# Side-chain changes in a helical minibinder against dihydroneopterin aldolase

The starting design was an 81-residue minibinder that laid two helices against 7,8-dihydroneopterin aldolase, a folate-pathway enzyme, here from Actinomycetota. All structures and binding changes described below are a computational model's predictions rather than experimental observations.

Target sequence: MADLIEIKGIKSFGFHGVFESENIKGQDFFVDVLLELDLTRASVTDDVTDTVNYAEITDLVVEEITGERVALIEKLAGRIATRIKVVFPQVATVSVTVHKPQAPVSAQVKDISVTITR

Starting design: SSQSEEELKELEQALRNRKRVRRQHKARLRKVQEKIREVRADPDGDEKELKRLEERERRIKRNIADSERLIAAVREKIAQV

Predicted structure:
Amino acid sequence: MADLIEIKGIKSFGFHGVFESENIKGQDFFVDVLLELDLTRASVTDDVTDTVNYAEITDLVVEEITGERVALIEKLAGRIATRIKVVFPQVATVSVTVHKPQAPVSAQVKDISVTITR
Amino acid sequence: SSQSEEELKELEQALRNRKRVRRQHKARLRKVQEKIREVRADPDGDEKELKRLEERERRIKRNIADSERLIAAVREKIAQV
């Protein structure tokens, strides 16, 4: 049984995508982050140094959404997950979901997302 | 032509979006640089936090440089319409 930190719906504008039109126009992306770690100490000490600062996580995610373009949201999600694990080695598992609701597909869809776990 | 007018409108919107993203990067850089100054000034400052902040500063500076290059590229496309 593991403790969790969950951050849902981190929104920012980015230029990720396979098509040139996506790279030029950009679109909104939404990211969810789920961190598995031991929060026993933080739950007792009330000390921010005993947990992972979720404001730092959200800043990192926004930097990646607005940063270097990739073609695939799989790659974006993987890049975010890897960076979180490197920066916060106390995180046992991170799951990153990247949503691309405005993806240019021929069908009408409400959302397209991928989840990468590290 | 109406096709050229539509292309120009799309490129001008792309330029506005790129400039907005550049402003966001510059704001993030200022916040990170302020935090770096605070950590360096603290005699009990956390060395690991400082290293994380310095890496973020480098990444944000690269993002700003990329934004400036991409803004120039969009401006060139506008000039060719």

The binder's first helix ran across the target's Phe13 and Phe15 and a helical stretch that included Asn23, Ile24 and Lys25, then reached the target's Thr66. The second helix turned several arginines toward a mostly acidic surface, where the target's Glu56, Asp59, Glu63 and Glu64 lay alongside its Arg83. Every substitution was made in the binder, and each variant was compared with the baseline, the best design up to that point.

Variant 1. Valine 21 to proline and arginine 28 to lysine in the first helix, with arginine 59 to valine in the second, lowered predicted affinity. Val21 had packed on the target's Phe15 and Arg28 had hydrogen-bonded to its Thr66, whereas their replacements only grazed the target. Val59 still touched the target's Arg83, and the salt bridge to its Glu64 passed to binder Arg62. Proline disrupts helices, making it a plausible culprit, but this variant could not separate the three effects.

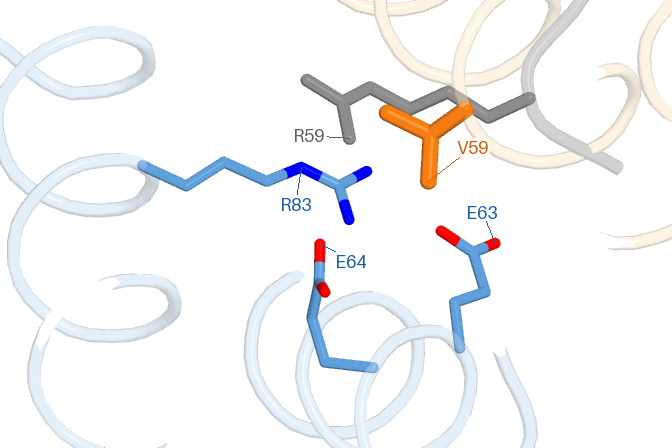
Arginine 59 to valine near the target's Glu63, Glu64 and Arg83, with the old side chain gray, the new one orange and target residues blue. The close-ups each come from a single predicted structure, whose polar contacts are dashed; the description keeps to bonds found in a majority of the models.

Variant 2. With arginine 18 to tyrosine, in the first helix, the design was predicted to bind far more weakly. Arg18 had lain against the target's Phe15 and hydrogen-bonded to the backbone of its Asn23. Tyrosine kept both interactions and added contact with the target's Ile24, so the contacts did not explain the drop. Arginine's positive charge or flexible reach may have mattered.

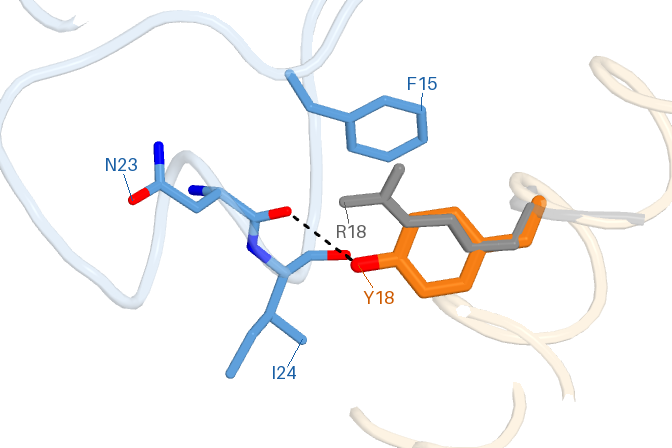
Arginine 18 to tyrosine, with the target's Phe15, Asn23 and Ile24.

Variant 3. Lysine 77 to arginine, late in the second helix, left predicted affinity about the same. Both side chains formed a salt bridge with the target's Glu20, suggesting that either positive group could serve.

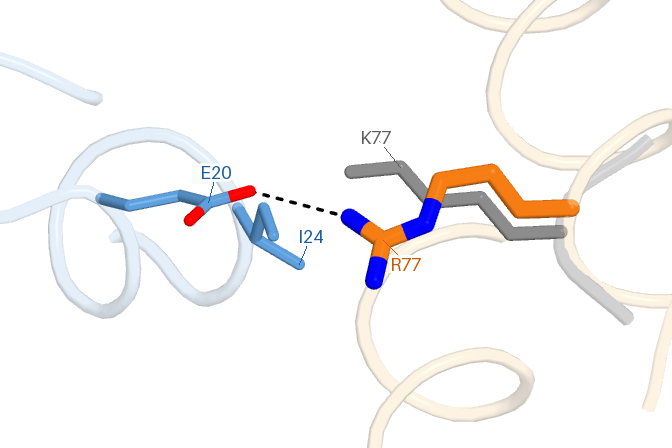
Lysine 77 to arginine beside the target's Glu20 and Ile24.

Variant 4. Leucine 11 to glutamine, in the first helix, scored about level with the baseline. The leucine had no consistent contact with the target, and the glutamine merely brushed its Ile24. Swapping a hydrophobic side chain for a polar one probably mattered little at the edge of the interface.

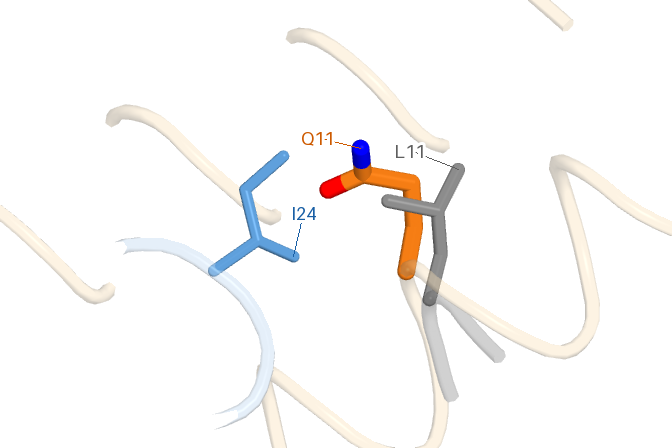
Leucine 11 to glutamine near the target's Ile24.

Variant 5. Changing valine 21 to glutamate made predicted affinity fall sharply. Glutamate rested on the target's Phe15 as valine had, and binder Lys77 gained contact with the target's Ile24. The likely problem was chemical: a carboxylate pressed against an aromatic ring gives up water without gaining a charged partner.

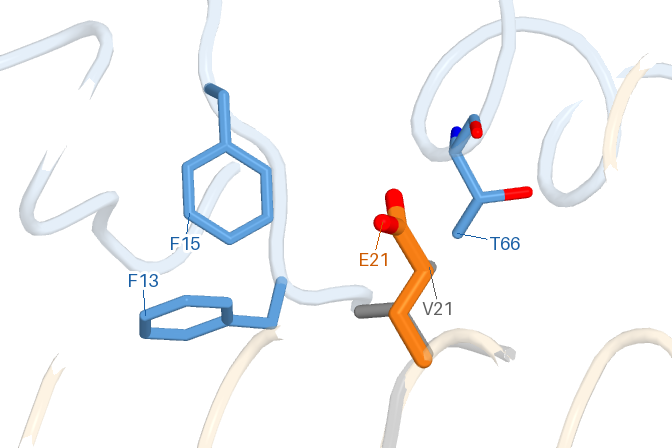
Valine 21 to glutamate, with the target's Phe13, Phe15 and Thr66.

Variant 6. Arginine 18 to glutamate was far inferior by the score. The model could not place this variant on the target with confidence, so there were no new contacts to compare with arginine's hold on the target's Phe15 and Asn23. Together with the tyrosine result, this suggested a specific preference for arginine, whose long, positive side chain can both cover a ring and donate hydrogen bonds.

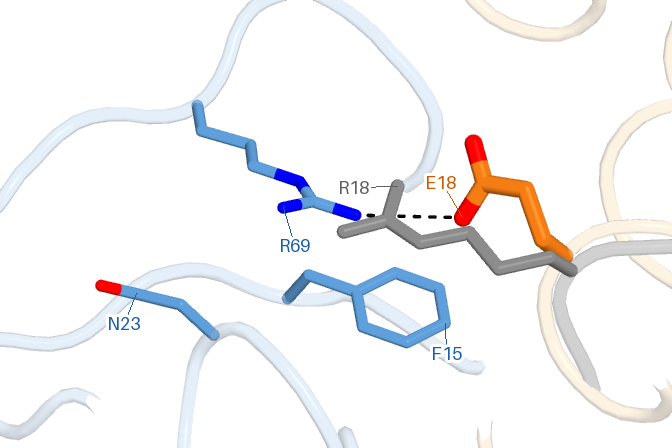
Arginine 18 to glutamate, shown with the target's Phe15, Asn23 and Arg69.

Variant 7. Glutamate 10 to aspartate in the first helix, plus arginine 59 to glutamate and isoleucine 60 to leucine in the second, gave much weaker predicted binding. Asp10 preserved the salt bridge to the target's Lys25, and Leu60 still packed on its Glu63. Glu59, however, lost arginine's contacts with the target's Glu64 and Arg83 and formed no lasting ones. An added negative charge near an acidic surface was the likeliest cause, although it was not tested alone.

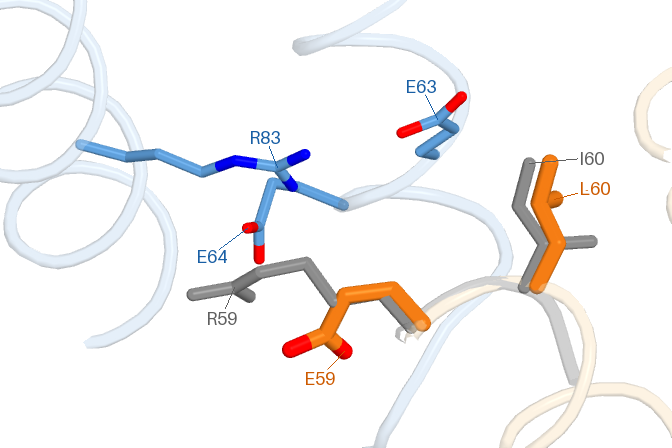
Arginine 59 to glutamate and isoleucine 60 to leucine, with the target's Glu63, Glu64 and Arg83.

Variant 8. Valine 21 to methionine made no appreciable difference to predicted affinity. The longer side chain reached beyond the target's Phe15 to its Phe13 and Thr66. Set beside the glutamate result, this suggested that the site had room for a larger hydrophobic residue but did not reward the extra contact.

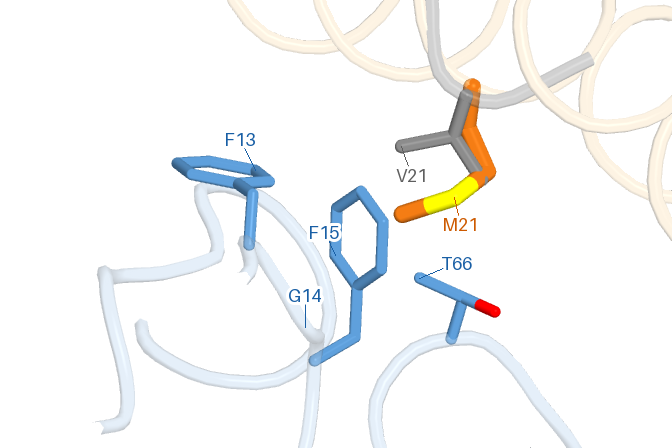
Valine 21 to methionine among the target's Phe13, Gly14, Phe15 and Thr66.

Variant 9. Three substitutions in the second helix, arginine 56 to lysine, arginine 59 to glutamate and isoleucine 60 to histidine, produced a large fall in predicted affinity. The original residues had engaged the target's Asp59, Glu63, Glu64 and Arg83, but the variant had no reliable modelled placement. Glu59 had now appeared in two steep losses, which strengthened the suspicion without isolating it.

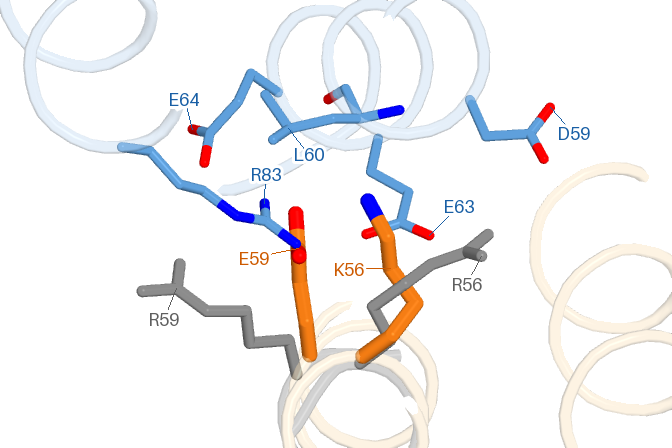
Arginine 56 to lysine and arginine 59 to glutamate, laid onto the baseline's pose, with the target's Asp59, Leu60, Glu63, Glu64 and Arg83.

Variant 10. On its own, arginine 56 to glutamine was inferior by the score. Salt bridges to the target's Asp59 and Glu63 gave way to a hydrogen bond with Glu63. Neighbors shifted too: binder Arg52 lost its bridge to the target's Glu56, and binder Arg59 switched from the target's Glu64 to Glu63. The cost may have come from this wider rearrangement as much as from the missing charge.

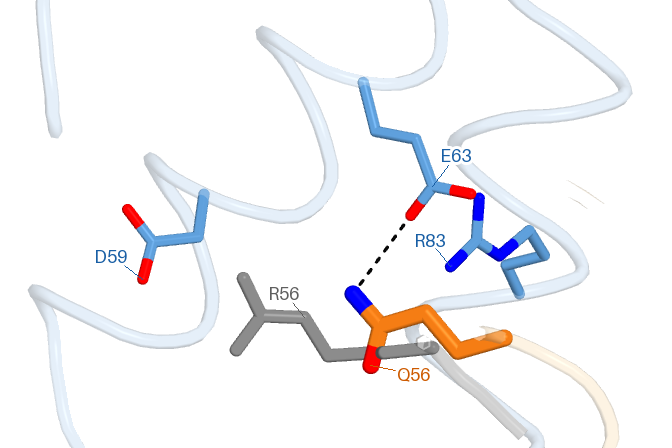
Arginine 56 to glutamine near the target's Asp59, Glu63 and Arg83.

Variant 11. Predicted affinity held steady with isoleucine 60 to methionine. Both residues packed against the target's Glu63, and binder Arg28 gained contacts with the target's Asp59 and Val62 to no evident benefit. Position 60 seemed to accept a hydrophobic side chain whether branched or not.

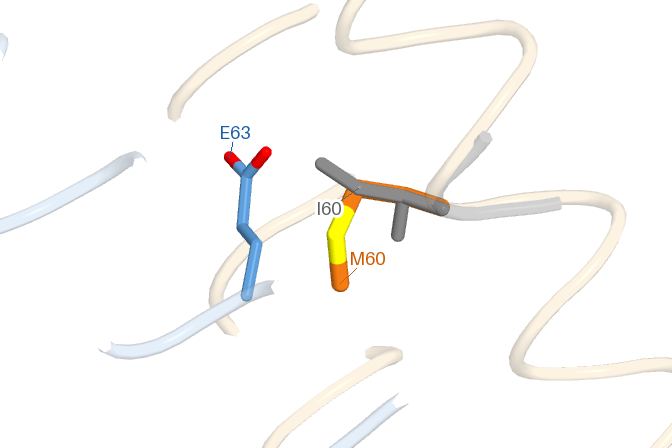
Isoleucine 60 to methionine against the target's Glu63.

Variant 12. Histidine 25 to alanine, in the first helix, was predicted to bind more tightly and became the baseline. Histidine had packed on the target's Thr66 and hydrogen-bonded to its backbone, while alanine made no persistent contact. Elsewhere, binder Val21 reached the target's Thr66, binder Arg28 its Val62, and binder Arg52 its Phe88. Removing the ring may have let both helices settle more snugly, and alanine also favors helix formation.

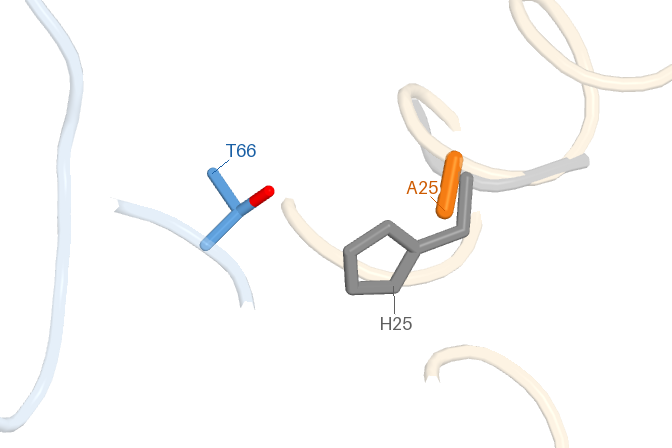
Histidine 25 to alanine beside the target's Thr66.

Variant 13. Arginine 59 to valine, this time as a single substitution, raised predicted affinity and was carried forward with Ala25. Arginine had bridged to the target's Glu64 but also sat close to its positively charged Arg83. Valine kept the packing on Arg83 without that repulsion, and binder Glu55 formed a salt bridge to it. This pointed to positions 21 and 28 as the trouble in variant 1, though the baseline had since changed.

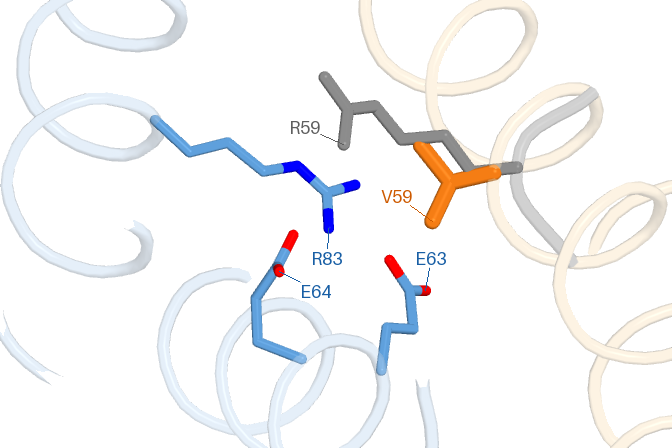
Arginine 59 to valine, with the target's Glu63, Glu64 and Arg83.

Variant 14. Glutamate 7 to arginine, early in the first helix, was essentially neutral by the score. Glutamate had made no stable contact, and arginine only skimmed the target's Ile24. The position was probably too peripheral for a charge reversal to register.

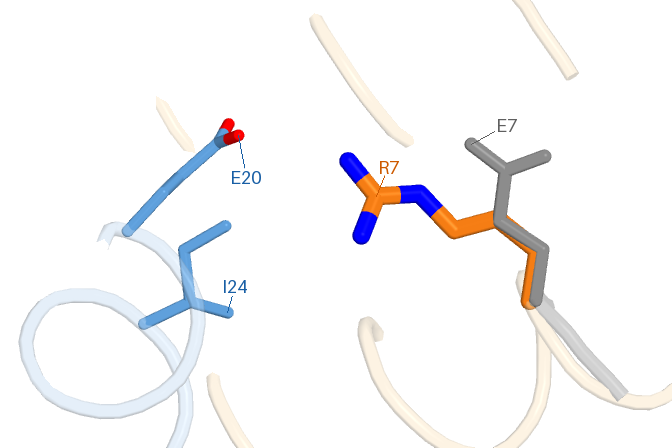
Glutamate 7 to arginine near the target's Glu20 and Ile24.

Variant 15. Predicted affinity fell with arginine 28 to asparagine. Arginine had packed on the target's Val62 and hydrogen-bonded to its Thr66, and asparagine kept neither interaction. It was presumably too short to span the gap. Lysine had also lost the hydrogen bond in variant 1, hinting that arginine's broad guanidinium tip mattered as well as length.

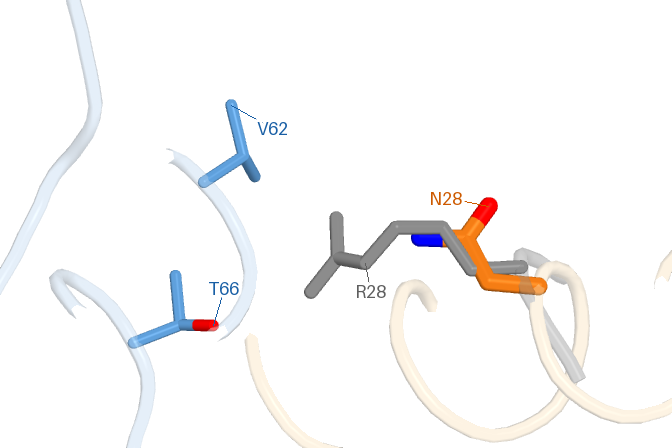
Arginine 28 to asparagine, with the target's Val62 and Thr66.

Variant 16. Aspartate 66 to tyrosine, in the second helix, brought no clear change in predicted binding. Aspartate had hardly reached the target's Glu68, whereas tyrosine packed on the target loop at Gly67 and Glu68. Covering this loop was apparently not enough by itself.

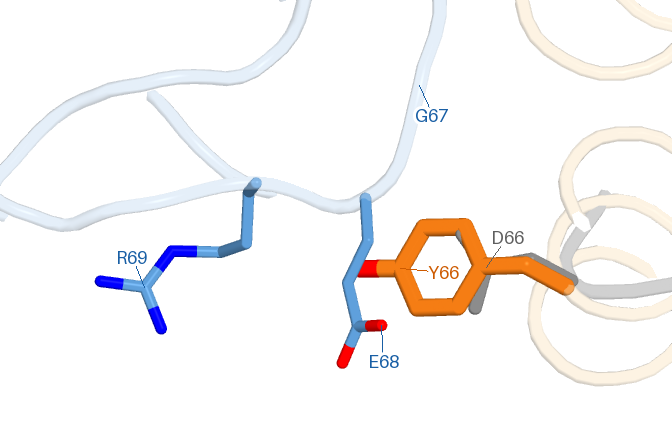
Aspartate 66 to tyrosine beside the target's Gly67, Glu68 and Arg69.

Variant 17. Arginine 52 to valine, glutamate 55 to methionine and valine 59 to leucine, all in the second helix, were together inferior by the score. Val52 still touched the target's Val87 but lost its Phe88 and the salt bridge to its Glu56. Met55 traded the bridge to the target's Arg83 for packing on Leu60 and Arg83, while Leu59 contacted the target's Glu63 instead of Arg83. Hydrophobic contact seemed a poor exchange for matched charges here, though no single substitution could be blamed.

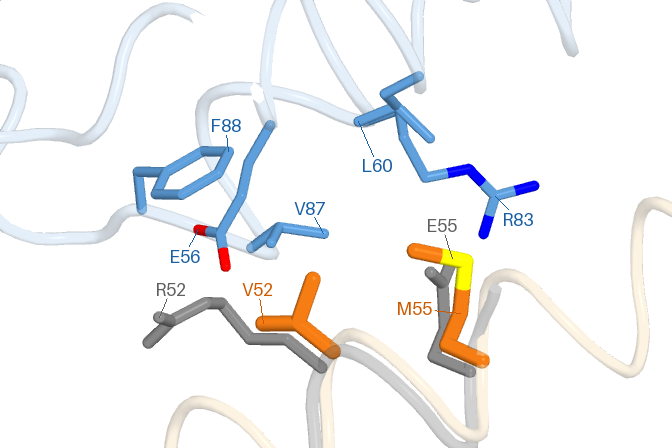
Arginine 52 to valine and glutamate 55 to methionine, with the target's Glu56, Leu60, Arg83, Val87 and Phe88.

Variant 18. Alanine 14 to glycine in the first helix, with arginine 56 to serine and aspartate 66 to methionine in the second, was predicted to bind more tightly, and all three were kept. Gly14 loosened alanine's contact with the target's Ile24, while binder Glu10 and Leu11 now packed on that residue. Ser56 replaced arginine's packing and salt bridges with a hydrogen bond to the target's Glu63, and binder Val59 lost contact with the target's Arg83. Met66 covered the target's Gly67 and Glu68, much as tyrosine had. The gain could not be assigned to one substitution, but Arg56 was evidently dispensable in this setting, despite the earlier glutamine result.

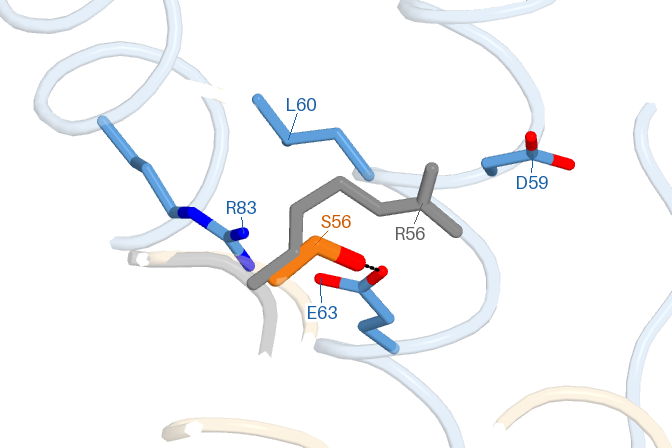
Arginine 56 to serine, with the target's Asp59, Leu60, Glu63 and Arg83.

Variant 18 was the best design overall, differing from the start by Gly14, Ala25, Ser56, Val59 and Met66. It was far superior to the starting design by the score, and its interface was modelled with confidence.

Final design: SSQSEEELKELEQGLRNRKRVRRQAKARLRKVQEKIREVRADPDGDEKELKRLEESERVIKRNIAMSERLIAAVREKIAQV

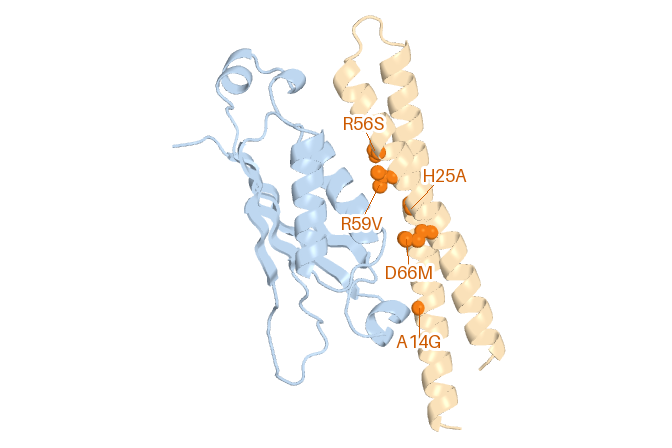
The final complex, with the target pale blue, the binder pale orange and the side chains that differ from the start as orange spheres.

On the binder's first helix, the predictions favored arginine at 18 against the target's Phe15 and Asn23 backbone, valine or methionine at 21 on the target's aromatic patch, and arginine at 28 reaching its Val62 and Thr66. Alanine was preferred to histidine at 25. Binder Asn17 also contacted the target's Phe13 and Lys25 backbone in both the starting and final designs, but was never varied.

On the second helix, the predictions favored a small, uncharged valine at 59, near the target's Arg83, and accepted isoleucine or methionine at 60 against its Glu63. They also supported keeping binder Arg52 and Glu55 paired with the target's Glu56 and Arg83, although these were only changed as part of a group. Gly14, Ser56 and Met66 were likewise supported only as a set.

The predictions argued against tyrosine or glutamate at binder position 18, glutamate at 21, a short side chain at 28 and glutamine alone at 56, and less directly against proline at 21 and glutamate at 59. Extra contact alone was a poor guide: the modelled target favored hydrophobic cover for its phenylalanines, charges that suited all their neighbors, and small side chains where larger ones seemed to get in the way.